Client: The target is a bacterial 8-oxo-dGTP diphosphatase.

Target sequence: MARAYARRVPYAPVLTTLAYVVRDGQVLMCHRIARDTDEQYGKWNGLGGKLEQSEDAAAGIIRELAEEAGIVPTAMTLRGTLNWPGFSGPDGHVFGLVFLVTAFEGEPPQRNVEGELRWVPLEDLMDLDMWEGDRHFLPLLFDDDPRPFHAVIPYAAGRPTGVTVTRL

Starting minibinder: SFEELAAALEKFDSPFAKRLLRLLREFIRDGGSDEERVVELIRQAKRMALTDPDPAARRLGAKAFFVLVAFRKRNRKKREASQ

The predicted pose of the binder on its target:
């Protein structure tokens, strides 16, 4: 009796960090308007970016917050992880670690290299033009459940096709 | 406002939207300050945002969630200030 063993290619998403910085019931959001060739042009995002080879997730998001917003977090929680299969096309996968920052030193500038930074009241957050998949995880980030969320939000043709969530 | 949120919810024929609308109307009718009711409204808004099969309904659920969370934060701040 013979079994065929297929070669498996490991799942190799781009690793990213993402942070939402909160002050006085407002969230610091980036309006991506620096370059009209940006795939995300006009979208509103949290802060973050790709991990570098030598970084853990905390080091990565601390660097990104300094670079993008001129701040140093002094209270920060890993709120969850996100797997976005197909986010950047059929073979373009992204995996992100998502942080909530509730205290920091420094003052964000009005602009960075990606666009404008703006404090947005929580009740107005869903009025912003954002990736539709972000509307799925943002309530998990801001709810009162202390457990980290872990979600898969697959994309096809630039739209989310589902959401699965685990909390431990 | 909660009235605007209720009007938006009325436009959807989903079980999630109907449940949230009913709870919201009861909350408004009963004076709009019960902490346990706000917590339940937030829970139901989150459920709608995550599970409604209609993308527009999910978007409305997420909007409701953040309106309610912001309201709860202001209410808690008022109670703490008055103690």
């Amino acid at each position: 009796m013979a079994r065929a063993y297929a070669r498996r290619v490991p799942y190799a998403p781009v690793l990213t960090t993402l942070a939402y910085v909160v002050r006085d019931g407002q969230v610091l959001m980036c309006h991506r308007i620096a370059r009209d060739t940006d795939e995300q042009y006009g979208k509103w995002n949290g802060l973050g970016g790709k991990l570098e080879q030598s970084e853990d997730a905390a080091a990565g998001i601390i660097r990104e917050l300094a670079e993008e917003a001129g701040i140093v977090p002094t209270a920060m929680t890993l709120r969850g992880t996100l797997n976005w299969p197909g986010f950047s096309g059929p073979d373009g996968h992204v995996f992100g670690l998502v942080f909530l920052v509730t205290a920091f030193e420094g003052e964000p500038p009005q602009r960075n290299v990606e666009g404008e930074l703006r404090w947005v009241p929580l009740e107005d957050l869903m009025d912003l033009d954002m990736w539709e998949g972000d509307r799925h995880f943002l309530p998990l980030l801001f709810d009162d459940d202390p457990r980290p969320f872990h979600a898969v939000i697959p994309y096809a043709a630039g739209r989310p096709t589902g959401v699965t969530v685990t909390r431990l | 406002s909660f009235e605007e949120l209720a009007a938006a919810l009325e436009k959807f024929d989903s079980p999630f939207a109907k449940r949230l609308l009913r709870l919201l109307r009861e909350f408004i009718r009963d004076g709009g300050s019960d902490e346990e009711r706000v917590v339940e409204l937030i829970r139901q808004a989150k459920r709608m945002a995550l599970t409604d099969p209609d993308p527009a309904a999910r978007r409305l659920g997420a909007k409701a969630f953040f309106v309610l969370v912001a309201f709860r934060k202001r209410n808690r701040k008022k109670r703490e200030a008055s103690q």

Consultant: All structures and binding effects here are computed predictions that experiments would have to confirm.

Client: What do Ala49Gln and Ala62Phe do to the binder?

Consultant: They are expected to hurt greatly, leaving no reliable binding pose. In the parent sequence, Ala49 on helix 3 grazes target His136 and Pro139, while Ala62 on helix 4 rests against target Met126. Larger side chains may not fit.

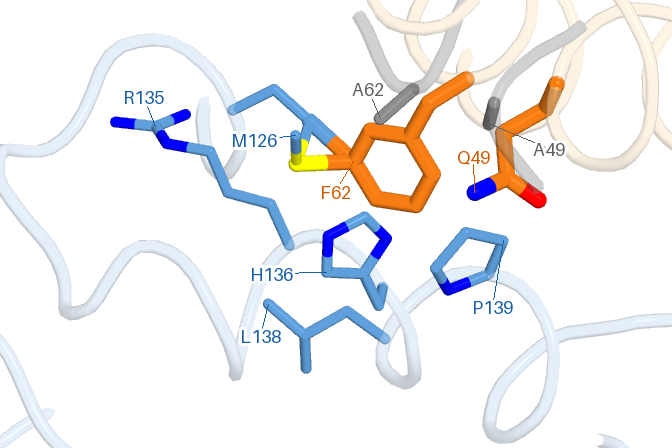
Ala62Phe and Ala49Gln near target Met126, His136 and Pro139, with old side chains gray, new ones orange and target residues blue. Dashes in these pictures mark polar contacts in a single prediction; a bond that most other predictions lack is treated as absent in the text.

Client: What about Ala49Asn, Arg59Trp, Phe65Met and Val67Lys?

Consultant: This set is expected to hurt badly, with no dependable pose. It removes Arg59's salt bridge to target Glu132 and the Phe65 ring that lies against target Pro139, Phe142 and Asp143. No single edit can be blamed.

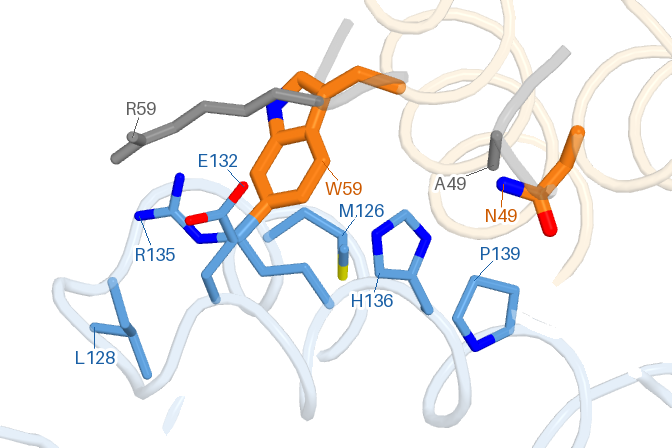
Arg59Trp and Ala49Asn near target Glu132, Arg135, His136 and Pro139.

Client: And Ala49Gln with Leu50Met?

Consultant: The pair is expected to hurt severely, and the binder's placement becomes uncertain. Leu50 normally touches target Leu140. Methionine keeps that nonpolar character, so the bulkier, polar glutamine is a plausible but unproven culprit.

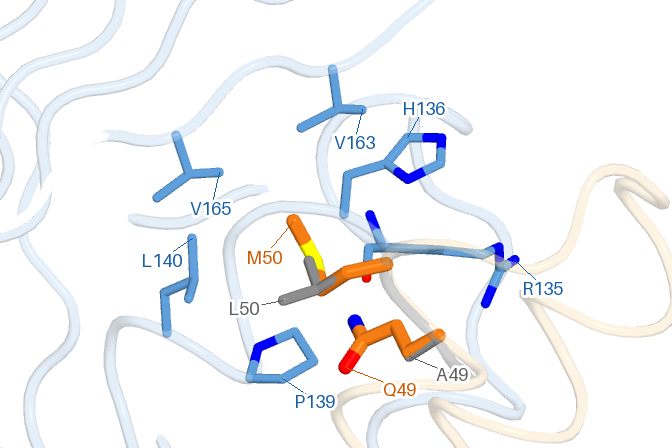
Leu50Met and Ala49Gln, overlaid on the parent's pose, near target His136, Pro139 and Leu140.

Client: How do Lys46Arg, Arg58Leu, Arg59Ile and Phe66Ala fare?

Consultant: They are expected to hurt greatly, and no convincing complex emerges. The parent's Phe66 sits against a hydrophobic target patch of Leu122, Leu125, Met126, Leu138, Pro139 and Phe142. Alanine would leave it largely uncovered, though the other edits may contribute.

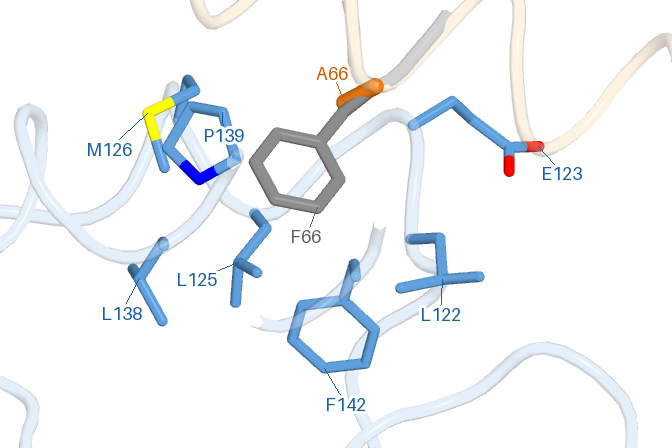
Phe66Ala, overlaid on the parent's pose, near target Leu122, Met126, Leu138 and Phe142.

Client: What happens with Ala62Tyr and Val67Ala?

Consultant: This design is expected to hurt badly, again without a trustworthy pose. Val67 only brushes target Glu123, so suspicion falls on fitting a ring where Ala62 meets target Met126.

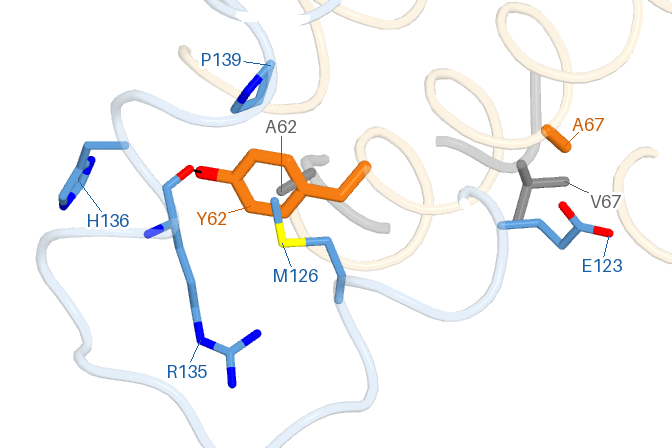
Ala62Tyr and Val67Ala near target Glu123 and Met126.

Client: How about Pro55Arg, Ala62Met, Phe66Leu and Arg74Gln?

Consultant: Together they are expected to hurt greatly, leaving the pose unresolved. Binder position 62 grows, leucine offers the hydrophobic patch less surface than Phe66, and glutamine cannot keep Arg74's salt bridge to target Glu123. Any of these could matter.

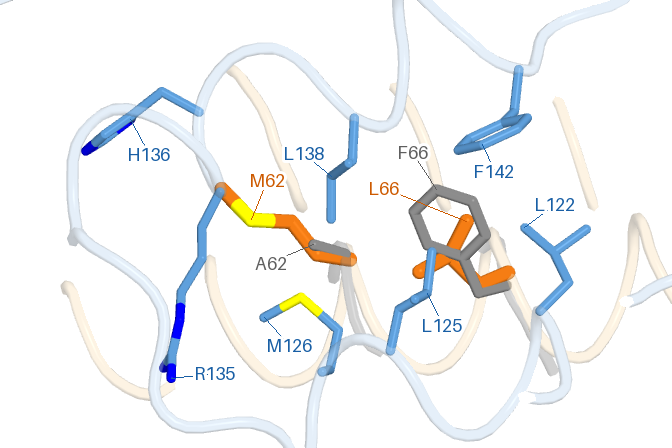
Phe66Leu and Ala62Met near target Leu122, Met126 and Phe142.

Client: And Leu50Ile, Pro55Val, Arg59Leu and Ala70Met?

Consultant: The combination is expected to hurt severely, with no credible docking. Leucine drops the charge that pairs Arg59 with target Glu132, and methionine adds bulk where Ala70 meets target Glu123. The cause remains unclear.

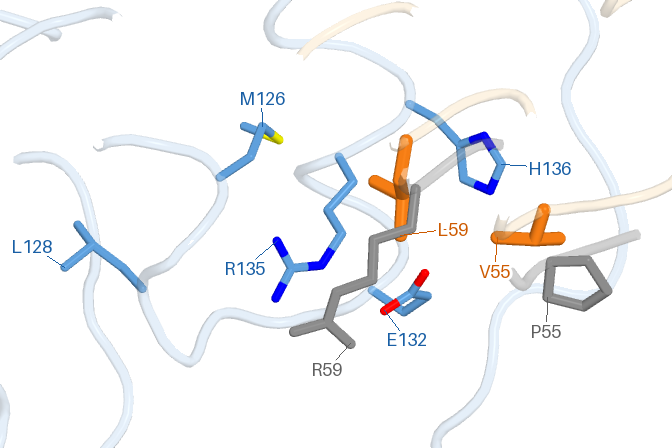
Arg59Leu and Pro55Val, overlaid on the parent's pose, near target Glu132 and Arg135.

Client: What do Arg58Ser and Arg59Lys do?

Consultant: They are expected to help, and this design becomes the parent sequence. On helix 4, Arg58 lay against target His136, whereas Ser58 touches and hydrogen-bonds to target Arg135. Lys59 gives up the salt bridge to target Glu132 but moves away from Arg135 and onto target Met126. Less positive charge beside Arg135 may explain the gain.

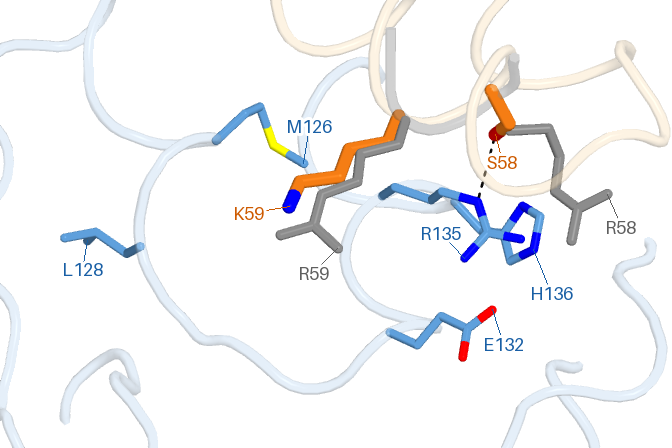
Arg59Lys and Arg58Ser near target Met126, Glu132, Arg135 and His136.

Client: What about Phe65Met with Arg74Ala?

Consultant: These edits are expected to hurt greatly. Met65 still reaches target Pro139 and Asp143 but loses Phe142, and Ala74 forfeits the salt bridge to target Glu123. The binder's Lys63 and Ala70 also lose their hold on Glu123, suggesting that helix 4 sits less snugly.

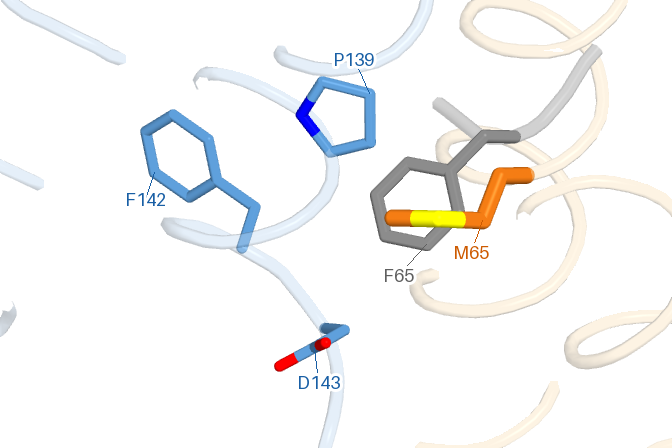
Phe65Met near target Pro139, Phe142 and Asp143.

Client: And Ser1Arg with Val67Ile?

Consultant: They are expected to make little difference, so the parent sequence stays. Ser1 had no stable contact, while Arg1 forms a salt bridge with target Asp124 and a hydrogen bond to the backbone of target Glu123. Ile67 presses closer to Glu123, but binder Lys63 loses its hydrogen bond there, perhaps offsetting the gains.

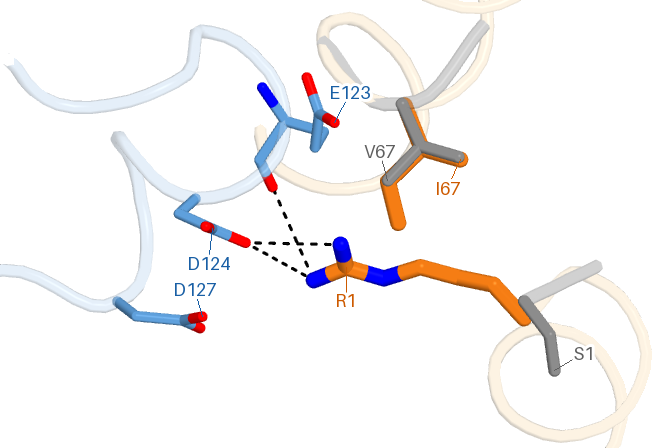
Ser1Arg and Val67Ile near target Glu123 and Asp124.

Client: How do Ala62Phe and Arg76Thr fare?

Consultant: The pair is expected to hurt badly, with no reliable pose. Arg76 has no lasting contact with the target, which strengthens the inference that a large residue at binder position 62 crowds target Met126.

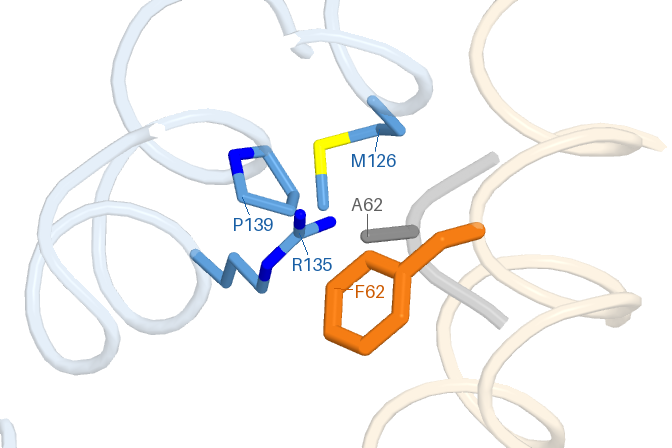
Ala62Phe near target Met126, Arg135 and Pro139.

Client: What happens with Leu50Arg and Lys63Glu?

Consultant: They are expected to hurt severely, leaving the binder without a clear placement. Arginine puts a charge where Leu50 meets target His136 and Leu140. Lys63 forms a salt bridge with target Asp127, which glutamate would probably repel.

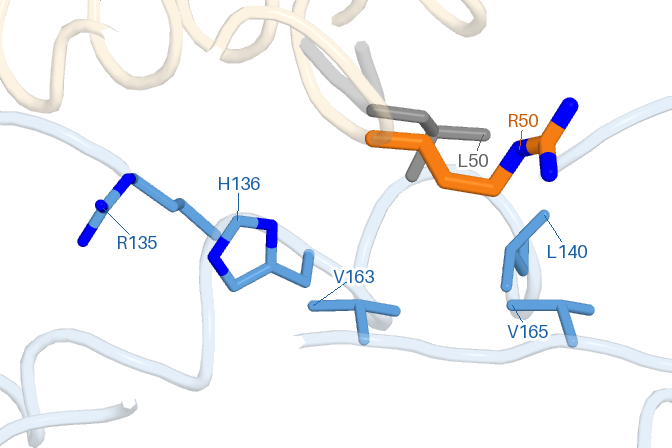
Leu50Arg near target Arg135, His136 and Leu140.

Client: And Lys59Arg with Lys63Arg?

Consultant: This design is expected to hurt, though less drastically. Arg59 trades packing against target Met126 for a hydrogen bond to its backbone. Arg63 still touches Met126 but loses the bonds to target Asp127 and the Glu123 backbone. The charges are unchanged, so side-chain shape seems to matter.

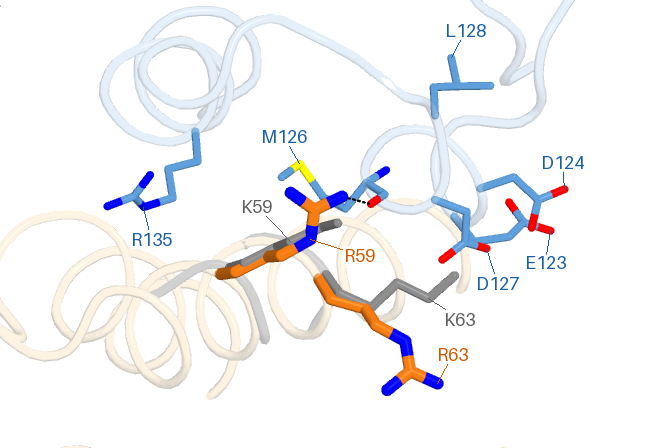
Lys63Arg and Lys59Arg near target Glu123, Met126 and Asp127.

Client: What do Ala49Val, Ser58Val, Val69Arg and Lys77Arg do?

Consultant: They are expected to help, and all carry forward into the new parent sequence. Where alanine only grazed, Val49 nestles against target His136 and Pro139, with a backbone hydrogen bond to His136. Val58 gives up serine's hydrogen bond but touches both target Arg135 and His136. Val69 hardly reached target Phe142, whereas Arg69 lies against it and hydrogen-bonds to its backbone. Arg77 makes no stable contact, and binder Lys59 returns beside Arg135. A closer fit probably outweighs that repulsion, though no edit can take sole credit.

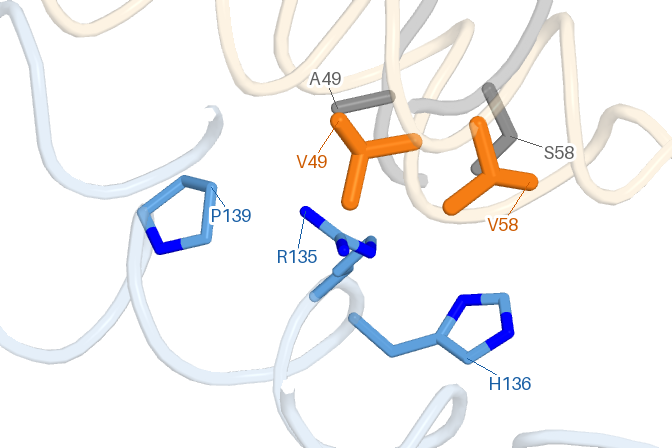
Ala49Val and Ser58Val near target Arg135, His136 and Pro139.

Client: How about Lys46Arg, Val58Ser, Arg74Glu and Lys78Arg?

Consultant: These are expected to hurt greatly. Arg46 keeps lysine's salt bridge to target Asp143, and binder position 78 stays clear of the target. Ser58 regains its hydrogen bond to target Arg135 but loses His136, as does the backbone hydrogen bond from binder Val49. Glu74 breaks the salt bridge to target Glu123, a likely part of the cost.

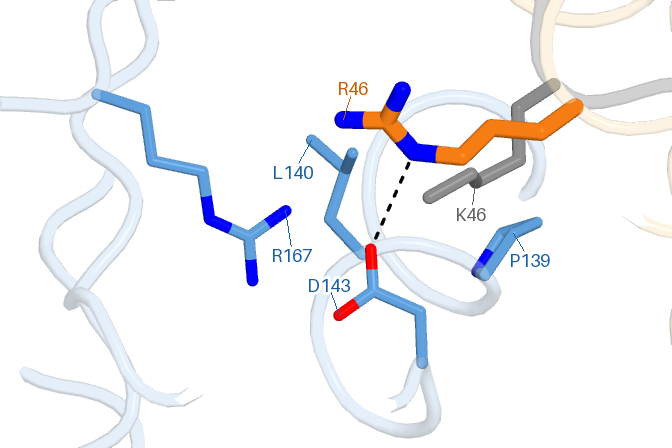
Lys46Arg near target Asp143 and Arg167.

Client: And Val49Ala, Lys59Arg, Phe66Trp and Arg72Lys?

Consultant: The set is expected to hurt badly, and no dependable pose remains. Alanine gives up Val49's close fit, and lysine may alter Arg72's salt bridge to target Asp144. Since Ala49 and Arg59 both appear in the starting complex, an oversized tryptophan on the hydrophobic patch is a reasonable suspect.

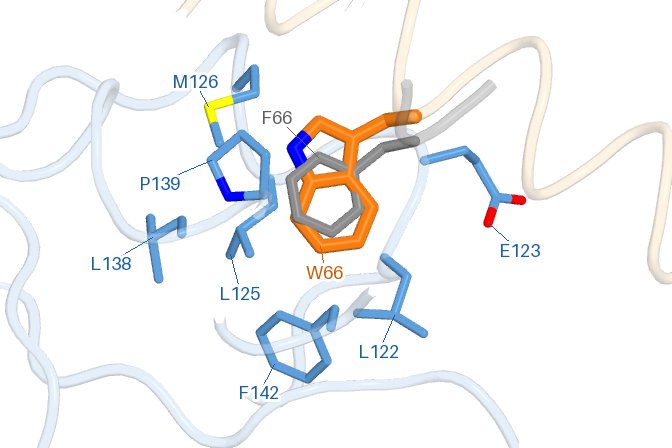
Phe66Trp near target Leu122, Met126, Leu138 and Phe142.

Client: Which design is best overall?

Consultant: The one carrying Ala49Val, Arg58Val, Arg59Lys, Val69Arg and Lys77Arg relative to the start. It is predicted to bind far better, with a confidently modelled interface.

Its sequence: SFEELAAALEKFDSPFAKRLLRLLREFIRDGGSDEERVVELIRQAKRMVLTDPDPAAVKLGAKAFFVLRAFRKRNRRKREASQ

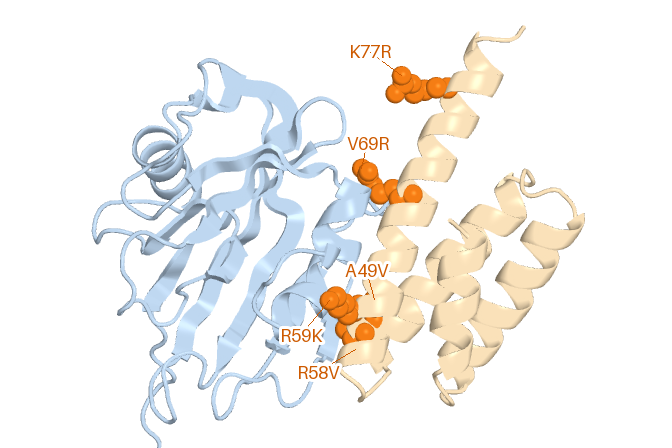
The final complex, with the target pale blue, the binder pale orange and side chains that differ from the start as orange spheres.

Client: What does this target want from a binder?

Consultant: The predictions favor a closely fitted hydrophobic center. On the binder, that means Phe66 on the patch around target Leu122, Met126 and Phe142, Phe65 beside it, a small Ala62, and Leu50 against target Leu140. Compact valines at 49 and 58 suit target His136, and Arg69 reaches the target's Phe142 backbone.

Around that center, they favor positive binder residues facing acidic target ones: Lys46 with Asp143, Lys63 with Asp127, Arg72 with Asp144 and Arg74 with Glu123. They disfavor bulk at binder position 62, polar amides at 49, replacing either phenylalanine, and removing or reversing the charges at 63 and 74. Because edits always came in groups, each of these preferences is an inference.